Researcher: The target is the HAT C-terminal dimerisation domain-containing protein from Burkholderiaceae: MSPEEEFANSFYYFVKALKILAADADSQCDLMGNYNVAWELKDDVSAGLCMLTLPSGELTKQQQDGIVGIVTALDEIPDSVLEGGTTAAVNKRAMHHPCWIPLRTRAAELLTLLSSATSRNEAFFSSMAHSYQTKLNKENLPPDRR

The starting minibinder is: DIRKEIFELFAKLSKEELEELEKIHQELKKLDLEDVKEFLEEVIKKYKSGEGDVPVSEAFLEVLEFMSEFMNSGQGRGIFLFRAHLEFFKKN

Structure prediction before any mutation:
């Protein structure tokens, strides 16, 4: 996978995480399951910093700064919210904490800022996936059971 | 590294296998963590023994084993990656 392909894959995940961050508390819990939703969501969005170490020629400086900004804002989540448990009730309480309200707003604004890049990335990533599927089909290697 | 490996595994899956993974994923979402571990062990055993509802490839079993490994290690990030890949490949 080339550095450009790695960026496209990482950006796809980042946008999916950002959409969850922008959702309401009940949707966040429903989408993330019964694991520590607060911690997992923060971790998934924080991956945006690692993503920006890859060649990202499609992102403007403003877009890159927006990504850094949302990840930095996650530091405002109290440790008590992040220490939630793995049950639905505990996760629901954690995601209804008011710290998430400004984060949801910022996430929605960032999604708007990224909309053109998201569309281009989805087209590139879809083309990349079809190319990989075609390549794997041509490598007609019988299952060797190992 | 692991992201490339997961991507390549999903690229090998049939539409029927992707639909079966979606069903498994929806059941996982209903379970507490302890129950998830037991559920995945039972599903893996079922498909390895050929008792599954869908004929499956080695890639399908490898996806389930990665999911099980992530759940046993306590790294929930693996579930997010699997859901995102599942949604992507079902769409495409």
């Amino acid at each position: 996978m080339s550095p450009e392909e790695e960026f496209a894959n990482s950006f796809y995940y980042f946008v999916k995480a950002l959409k969850i961050l922008a959702a309401d508390a009940d949707s966040q819990c429903d989408l993330m399951g019964n694991y520590n939703v607060a911690w997992e969501l923060k971790d998934d969005v924080s991956a945006g910093l690692c993503m920006l170490t890859l060649p990202s020629g499609e992102l403007t400086k403003q877009q890159q700064d927006g990504i850094v900004g949302i990840v930095t804002a996650l530091d405002e989540i109290p440790d008590s919210v992040l220490e939630g448990g793995t049950t639905a009730a505990v996760n629901k309480r954690a995601m209804h904490h008011p710290c998430w309200i400004p984060l949801r707003t910022r996430a929605a604004e960032l999604l708007t800022l990224l909309s053109s890049a998201t569309s281009r990335n989805e087209a590139f990533f879809s083309s990349m996936a079809h190319s990989y599927q075609t390549k794997l089909n041509k490598e007609n290697l019988p299952p060797d059971r190992r | 590294d692991i992201r490339k490996e997961i991507f390549e595994l999903f690229a090998k899956l049939s539409k029927e296998e992707l639909e079966e993974l979606e069903k498994i994923h929806q059941e996982l979402k209903k379970l507490d963590l302890e129950d998830v571990k037991e559920f995945l062990e039972e599903v893996i055993k079922k498909y390895k023994s050929g008792e599954g509802d869908v004929p499956v490839s080695e890639a399908f079993l490898e996806v389930l084993e990665f999911m099980s490994e992530f759940m046993n290690s306590g790294q929930g990030r693996g579930i997010f990656l699997f859901r995102a890949h599942l949604e992507f490949f079902k769409k495409n």

Modeller: Every structure and binding outcome here is computed, not measured.

Researcher: What does E8->Y + N92->Q do to the binder?

Modeller: It is predicted to improve binding and becomes the baseline. In helix 1, E8 rests against target Y132; Y8 keeps that contact and also reaches target M1, hydrogen-bonding to its backbone. At the binder's tail, Q92 loses N92's hydrogen bond to target S126. The tyrosine looks the likelier contributor, but neither replacement is isolated here.

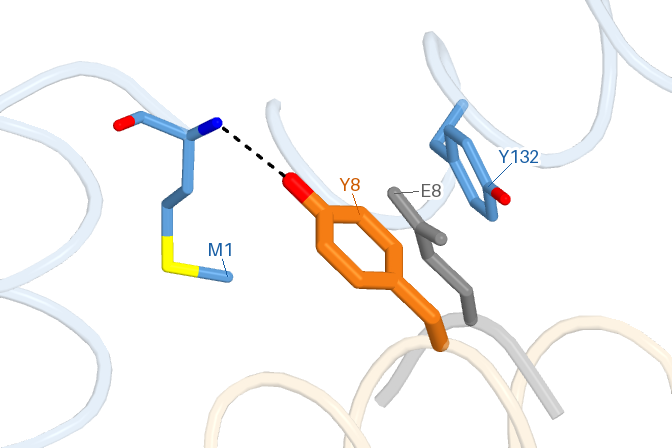
E8->Y is shown with the old side chain gray, the new one orange, and target M1 and Y132 blue. Only one of the repeated predictions is pictured each time, with dashes for its possible hydrogen bonds; the text follows the consensus of the predictions, so the two can differ.

Researcher: And F88->Y + Q92->S?

Modeller: That mutant comes out behind in the prediction. In helix 5, Y88 retains the phenylalanine's contacts with target Y12, F125, S126 and A129 and adds a hydrogen bond to the S126 backbone. S92 gives up only faint contacts, while binder A11 loses a backbone hydrogen bond to target Q133. These changes don't clearly explain the setback.

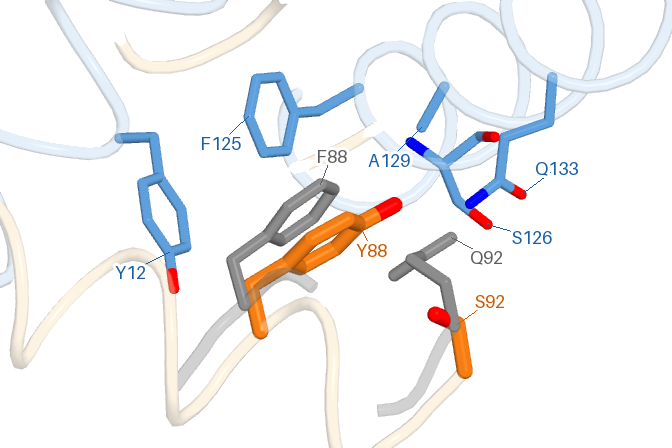
F88->Y + Q92->S appears beside target Y12, F125, S126, A129 and Q133.

Researcher: What about A11->Q + R83->E?

Modeller: It is computed to be highly unfavorable. In the baseline, A11 in helix 1 sits against target Y132, and R83 in helix 5 against target L31. The mutant cannot be placed reliably, so crowding at 11 and charge reversal at 83 are only possible causes.

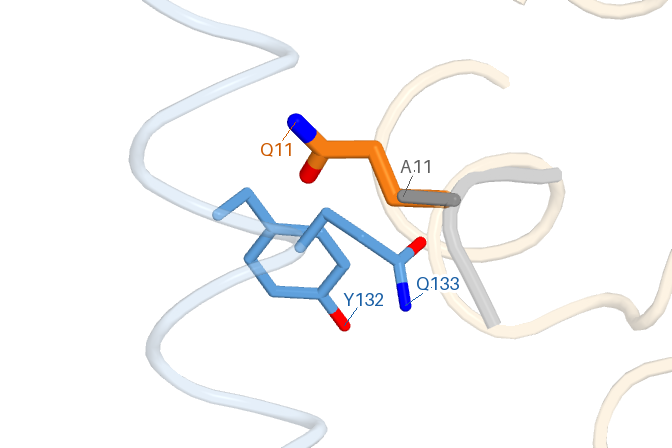
A11->Q is drawn with target Y132 and Q133.

Researcher: How does K30->E + R83->V fare?

Modeller: It is predicted to be harmless, with no real gain, so the baseline stays. Binder position 30, in helix 2, grazes target N34 with either charge, and V83 lets go of target L31. That arginine contact therefore seems dispensable.

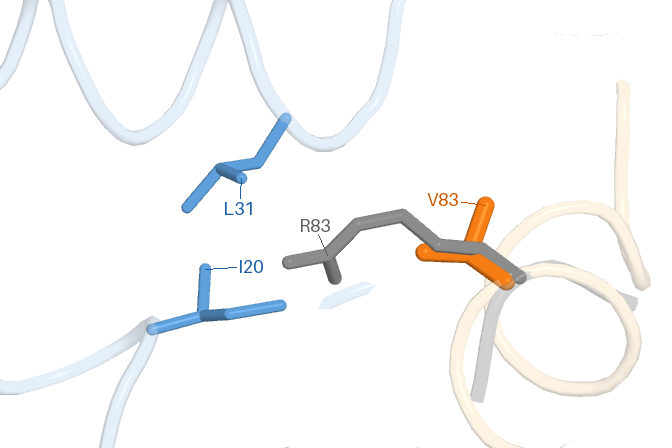
R83->V is shown near target I20 and L31.

Researcher: What happens with I6->L + I79->N?

Modeller: This pair comes out ahead in the prediction and is carried forward. In helix 5, I79 only brushes target M32, whereas N79 hydrogen-bonds to its backbone and meets target Y35. Binder position 6 has no lasting target contact either way. An amide plausibly suits that backbone better than a hydrocarbon does, though L6 could contribute indirectly.

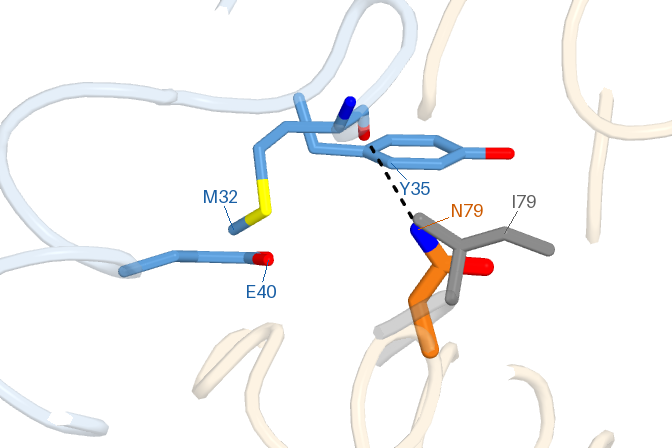
I79->N appears with target M32, Y35 and E40.

Researcher: And F7->M?

Modeller: It is predicted to impair binding severely. F7, in helix 1, nestles among target M1, F125, M128 and A129. Methionine keeps F125 and A129 and reaches Y132, but loses M1 and M128, and binder Y8 also parts from M1. A flexible chain apparently cannot stand in for the broad ring.

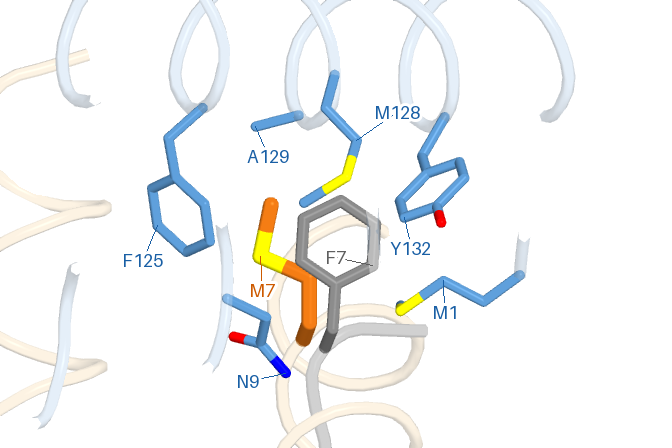
F7->M is drawn among target M1, F125, M128, A129 and Y132.

Researcher: What about the binder's L31->V?

Modeller: The replacement is computed to be unfavorable. This loop residue goes from skimming target N34 and Y35 to making a backbone hydrogen bond with N34. However, binder L28 and V36 both lose contact with Y35, perhaps because valine's branching near the backbone shifts the loop.

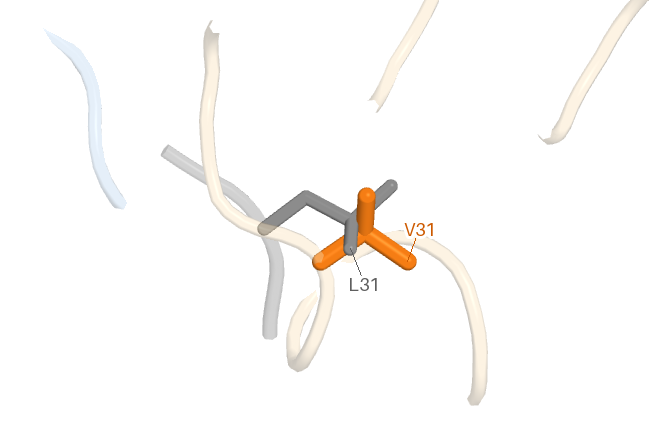
Binder L31->V is shown with no target residue close enough to draw.

Researcher: How does F88->W do?

Modeller: It falls far behind in the prediction. Tryptophan still lies against target Y12, F125 and S126 but loses A129, suggesting that the larger ring cannot settle where phenylalanine does.

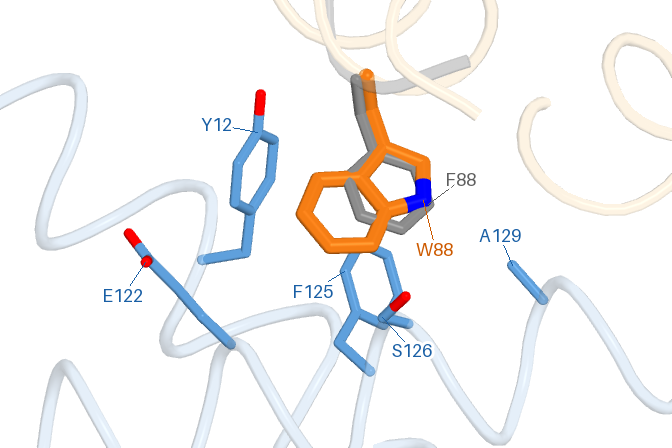
F88->W appears among target Y12, E122, F125, S126 and A129.

Researcher: And F88->H?

Modeller: That is predicted to be very harmful. Histidine keeps the same partners as tryptophan and likewise loses target A129. With larger, smaller and hydroxyl-bearing rings all in losing mutants, the site seems to prefer phenylalanine's shape and nonpolar character.

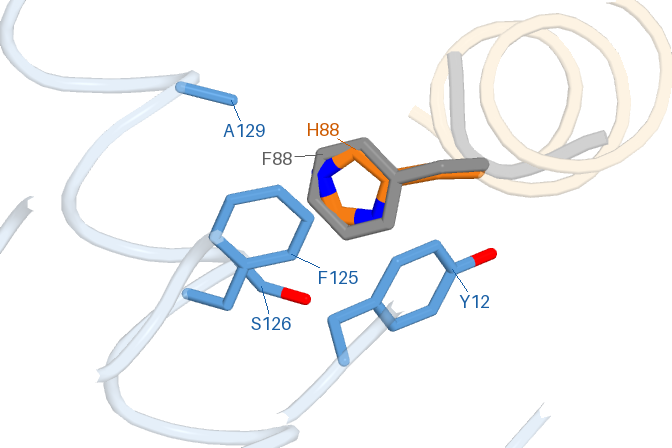
F88->H is shown against target Y12, F125, S126 and A129.

Researcher: What does S14->N + R77->Q give?

Modeller: It comes out about level in the prediction and is not kept. Both positions are in loops. N14 reaches target R145 where serine had no regular partner, and binder E17 gains a salt bridge there. Q77 trades glancing contacts with target E40 and D43 for contact with W39. New contacts evidently need not bring a net gain.

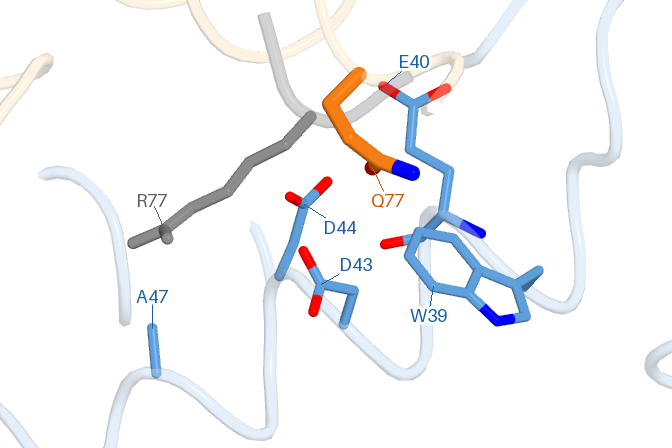
R77->Q is drawn near target W39, E40 and D43.

Researcher: What about K30->R + D32->H?

Modeller: The pair is predicted to impair binding. R30 makes a backbone hydrogen bond to target N34, which lysine only grazed, but in the adjoining loop H32 loses the aspartate's light contacts with target N34, T86 and T87. Those may matter, though neither replacement can be blamed alone.

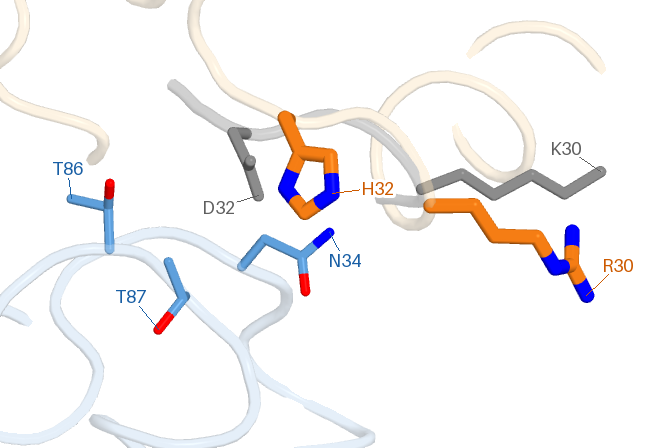
K30->R + D32->H appears beside target N34, T86 and T87.

Researcher: And F7->L + F80->N?

Modeller: This mutant is computed to be strongly unfavorable. L7 only skims target M1, F125 and M128. In helix 5, F80 lies across target Y13, K16, A17, I20, M32 and D44, a patch that the small, polar asparagine hardly reaches. Both replacements probably sacrifice buried nonpolar surface, in unknown shares.

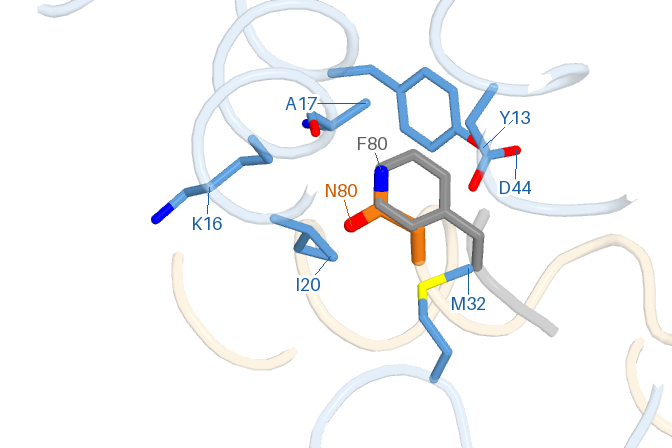
F80->N is shown with target Y13, K16, A17, I20, M32 and D44.

Researcher: How does F7->N fare?

Modeller: It lands far behind in the prediction. No trustworthy bound arrangement emerges, so there are no new contacts to read. Presumably a small amide is a poor match for the target methionines and phenylalanine around F7.

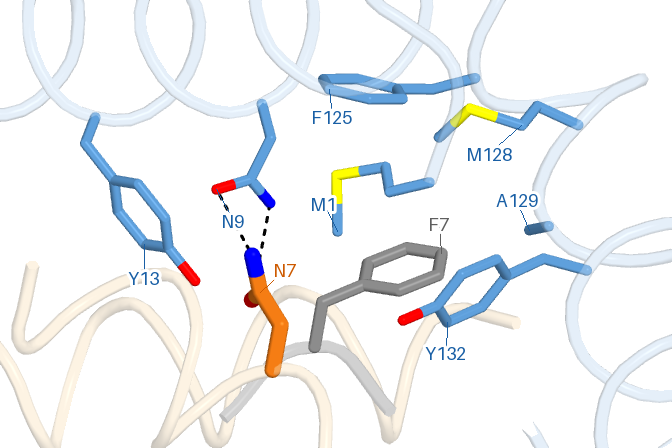
F7->N is drawn among target M1, F125, M128 and A129.

Researcher: What happens with Y8->Q?

Modeller: It is predicted to be very harmful. Glutamine holds neither target M1 nor Y132, and binder A11 loses its backbone hydrogen bond to target Q133. This single replacement shows that Y8 matters in the modelled baseline, probably by combining a flat ring with a far-reaching hydroxyl.

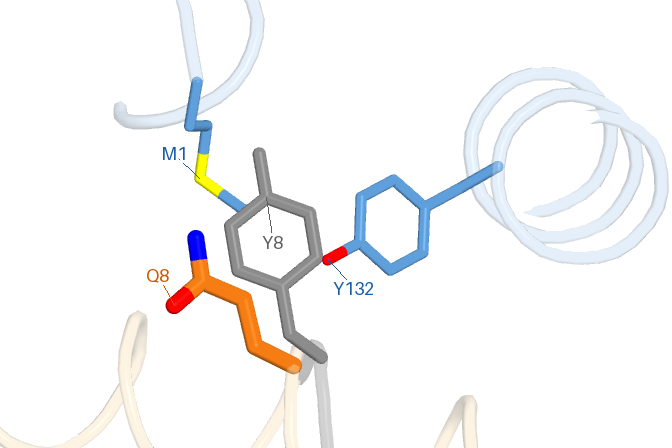
Y8->Q appears with target M1 and Y132.

Researcher: And F7->V?

Modeller: Valine is computed to be highly unfavorable. It abandons all the ring's partners and touches only target Y132, while binder Y8 loses target M1 and A11 slips off Y132. F7 may thus help seat its neighbors along helix 1.

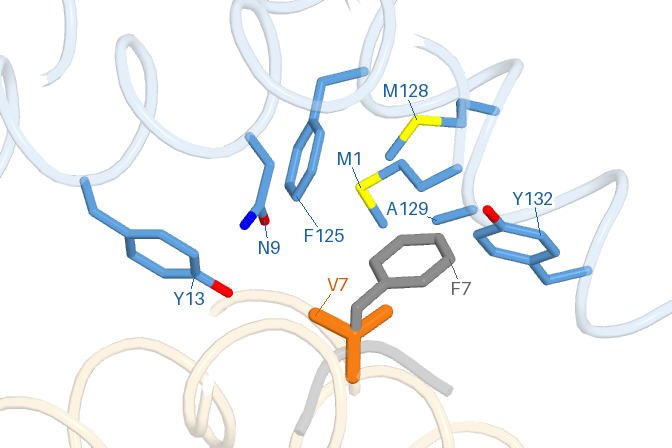
F7->V is shown near target M1, F125, M128, A129 and Y132.

Researcher: What about F7->I + A84->M?

Modeller: Together they are predicted to impair binding greatly. The complex is too uncertain to interpret. In the baseline, A84 in helix 5 sits against target Y13 with a backbone hydrogen bond to Y12. Methionine might crowd that spot, but losing F7 could be enough, given the other mutants there.

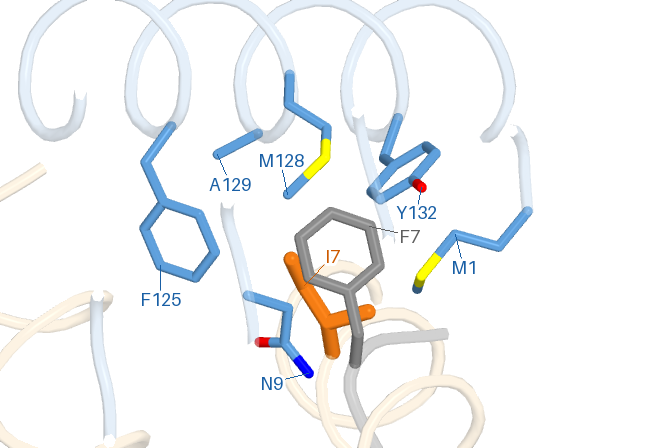
F7->I is drawn beside target M1, F125, M128 and A129.

Researcher: How does H85->M do?

Modeller: It comes out far ahead in the prediction and becomes the baseline. In helix 5, H85 touches and hydrogen-bonds to target Y13. Methionine gives up that bond but lies against Y12, Y13 and F125 together. Its flexible, nonpolar chain seems to fill this aromatic cluster well enough to outweigh the lost bond.

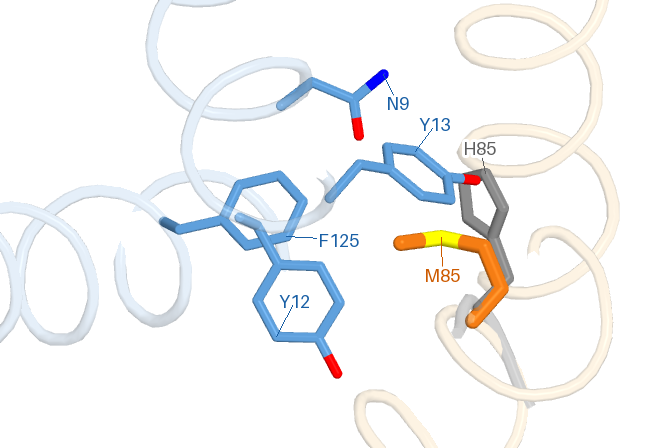
H85->M appears among target N9, Y12, Y13 and F125.

Researcher: And R77->Y + M85->L?

Modeller: That mutant is predicted to be severely harmful. Y77 merely rests against target D43, where arginine forms a salt bridge in this baseline. L85 keeps target Y13 but loses Y12 and F125, perhaps for lack of reach. Binder D32 and L33 also lose contacts with target T87 and T86. Either replacement could be responsible.

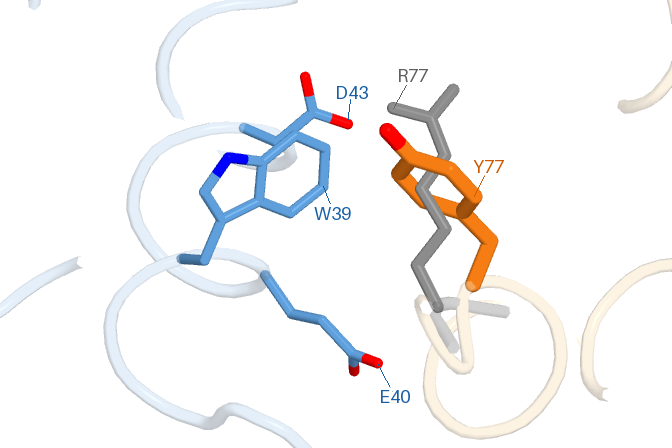
R77->Y is shown near target W39, E40 and D43.

Researcher: Which design is best overall?

Modeller: The one carrying I6->L + E8->Y + I79->N + H85->M + N92->Q, which comes out far ahead of the start in the prediction, with a confidently modelled interface: DIRKELFYLFAKLSKEELEELEKIHQELKKLDLEDVKEFLEEVIKKYKSGEGDVPVSEAFLEVLEFMSEFMNSGQGRGNFLFRAMLEFFKKQ

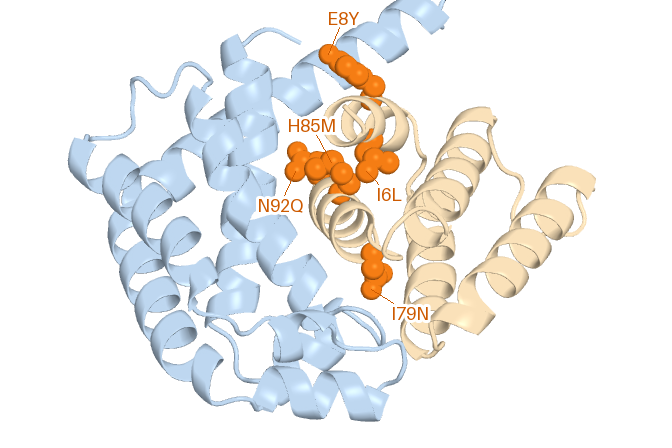
The final complex shows the target pale blue, the binder pale orange, and side chains that differ from the start as orange spheres.

Researcher: What does this target want from a binder?

Modeller: The predictions favor closely fitted, largely nonpolar contacts from helices 1 and 5. In helix 1, that means phenylalanine at 7 against target M1, F125, M128 and A129, and tyrosine at 8 spanning target M1 and Y132. In helix 5, it means methionine at 85 and phenylalanine at 88 around target Y12 and F125.

On the less certain evidence of paired replacements, they also favor phenylalanine at 80, asparagine at 79 for the target's M32 backbone, and small residues at 11 and 84. In the binder's loops, L31, D32 and R77 are sensible to retain.

They argue against aliphatic or polar substitutes for F7, other rings at 88, and glutamine at 8. An added hydrogen bond alone is a poor guide here, since the largest predicted gain trades one away for broader nonpolar contact.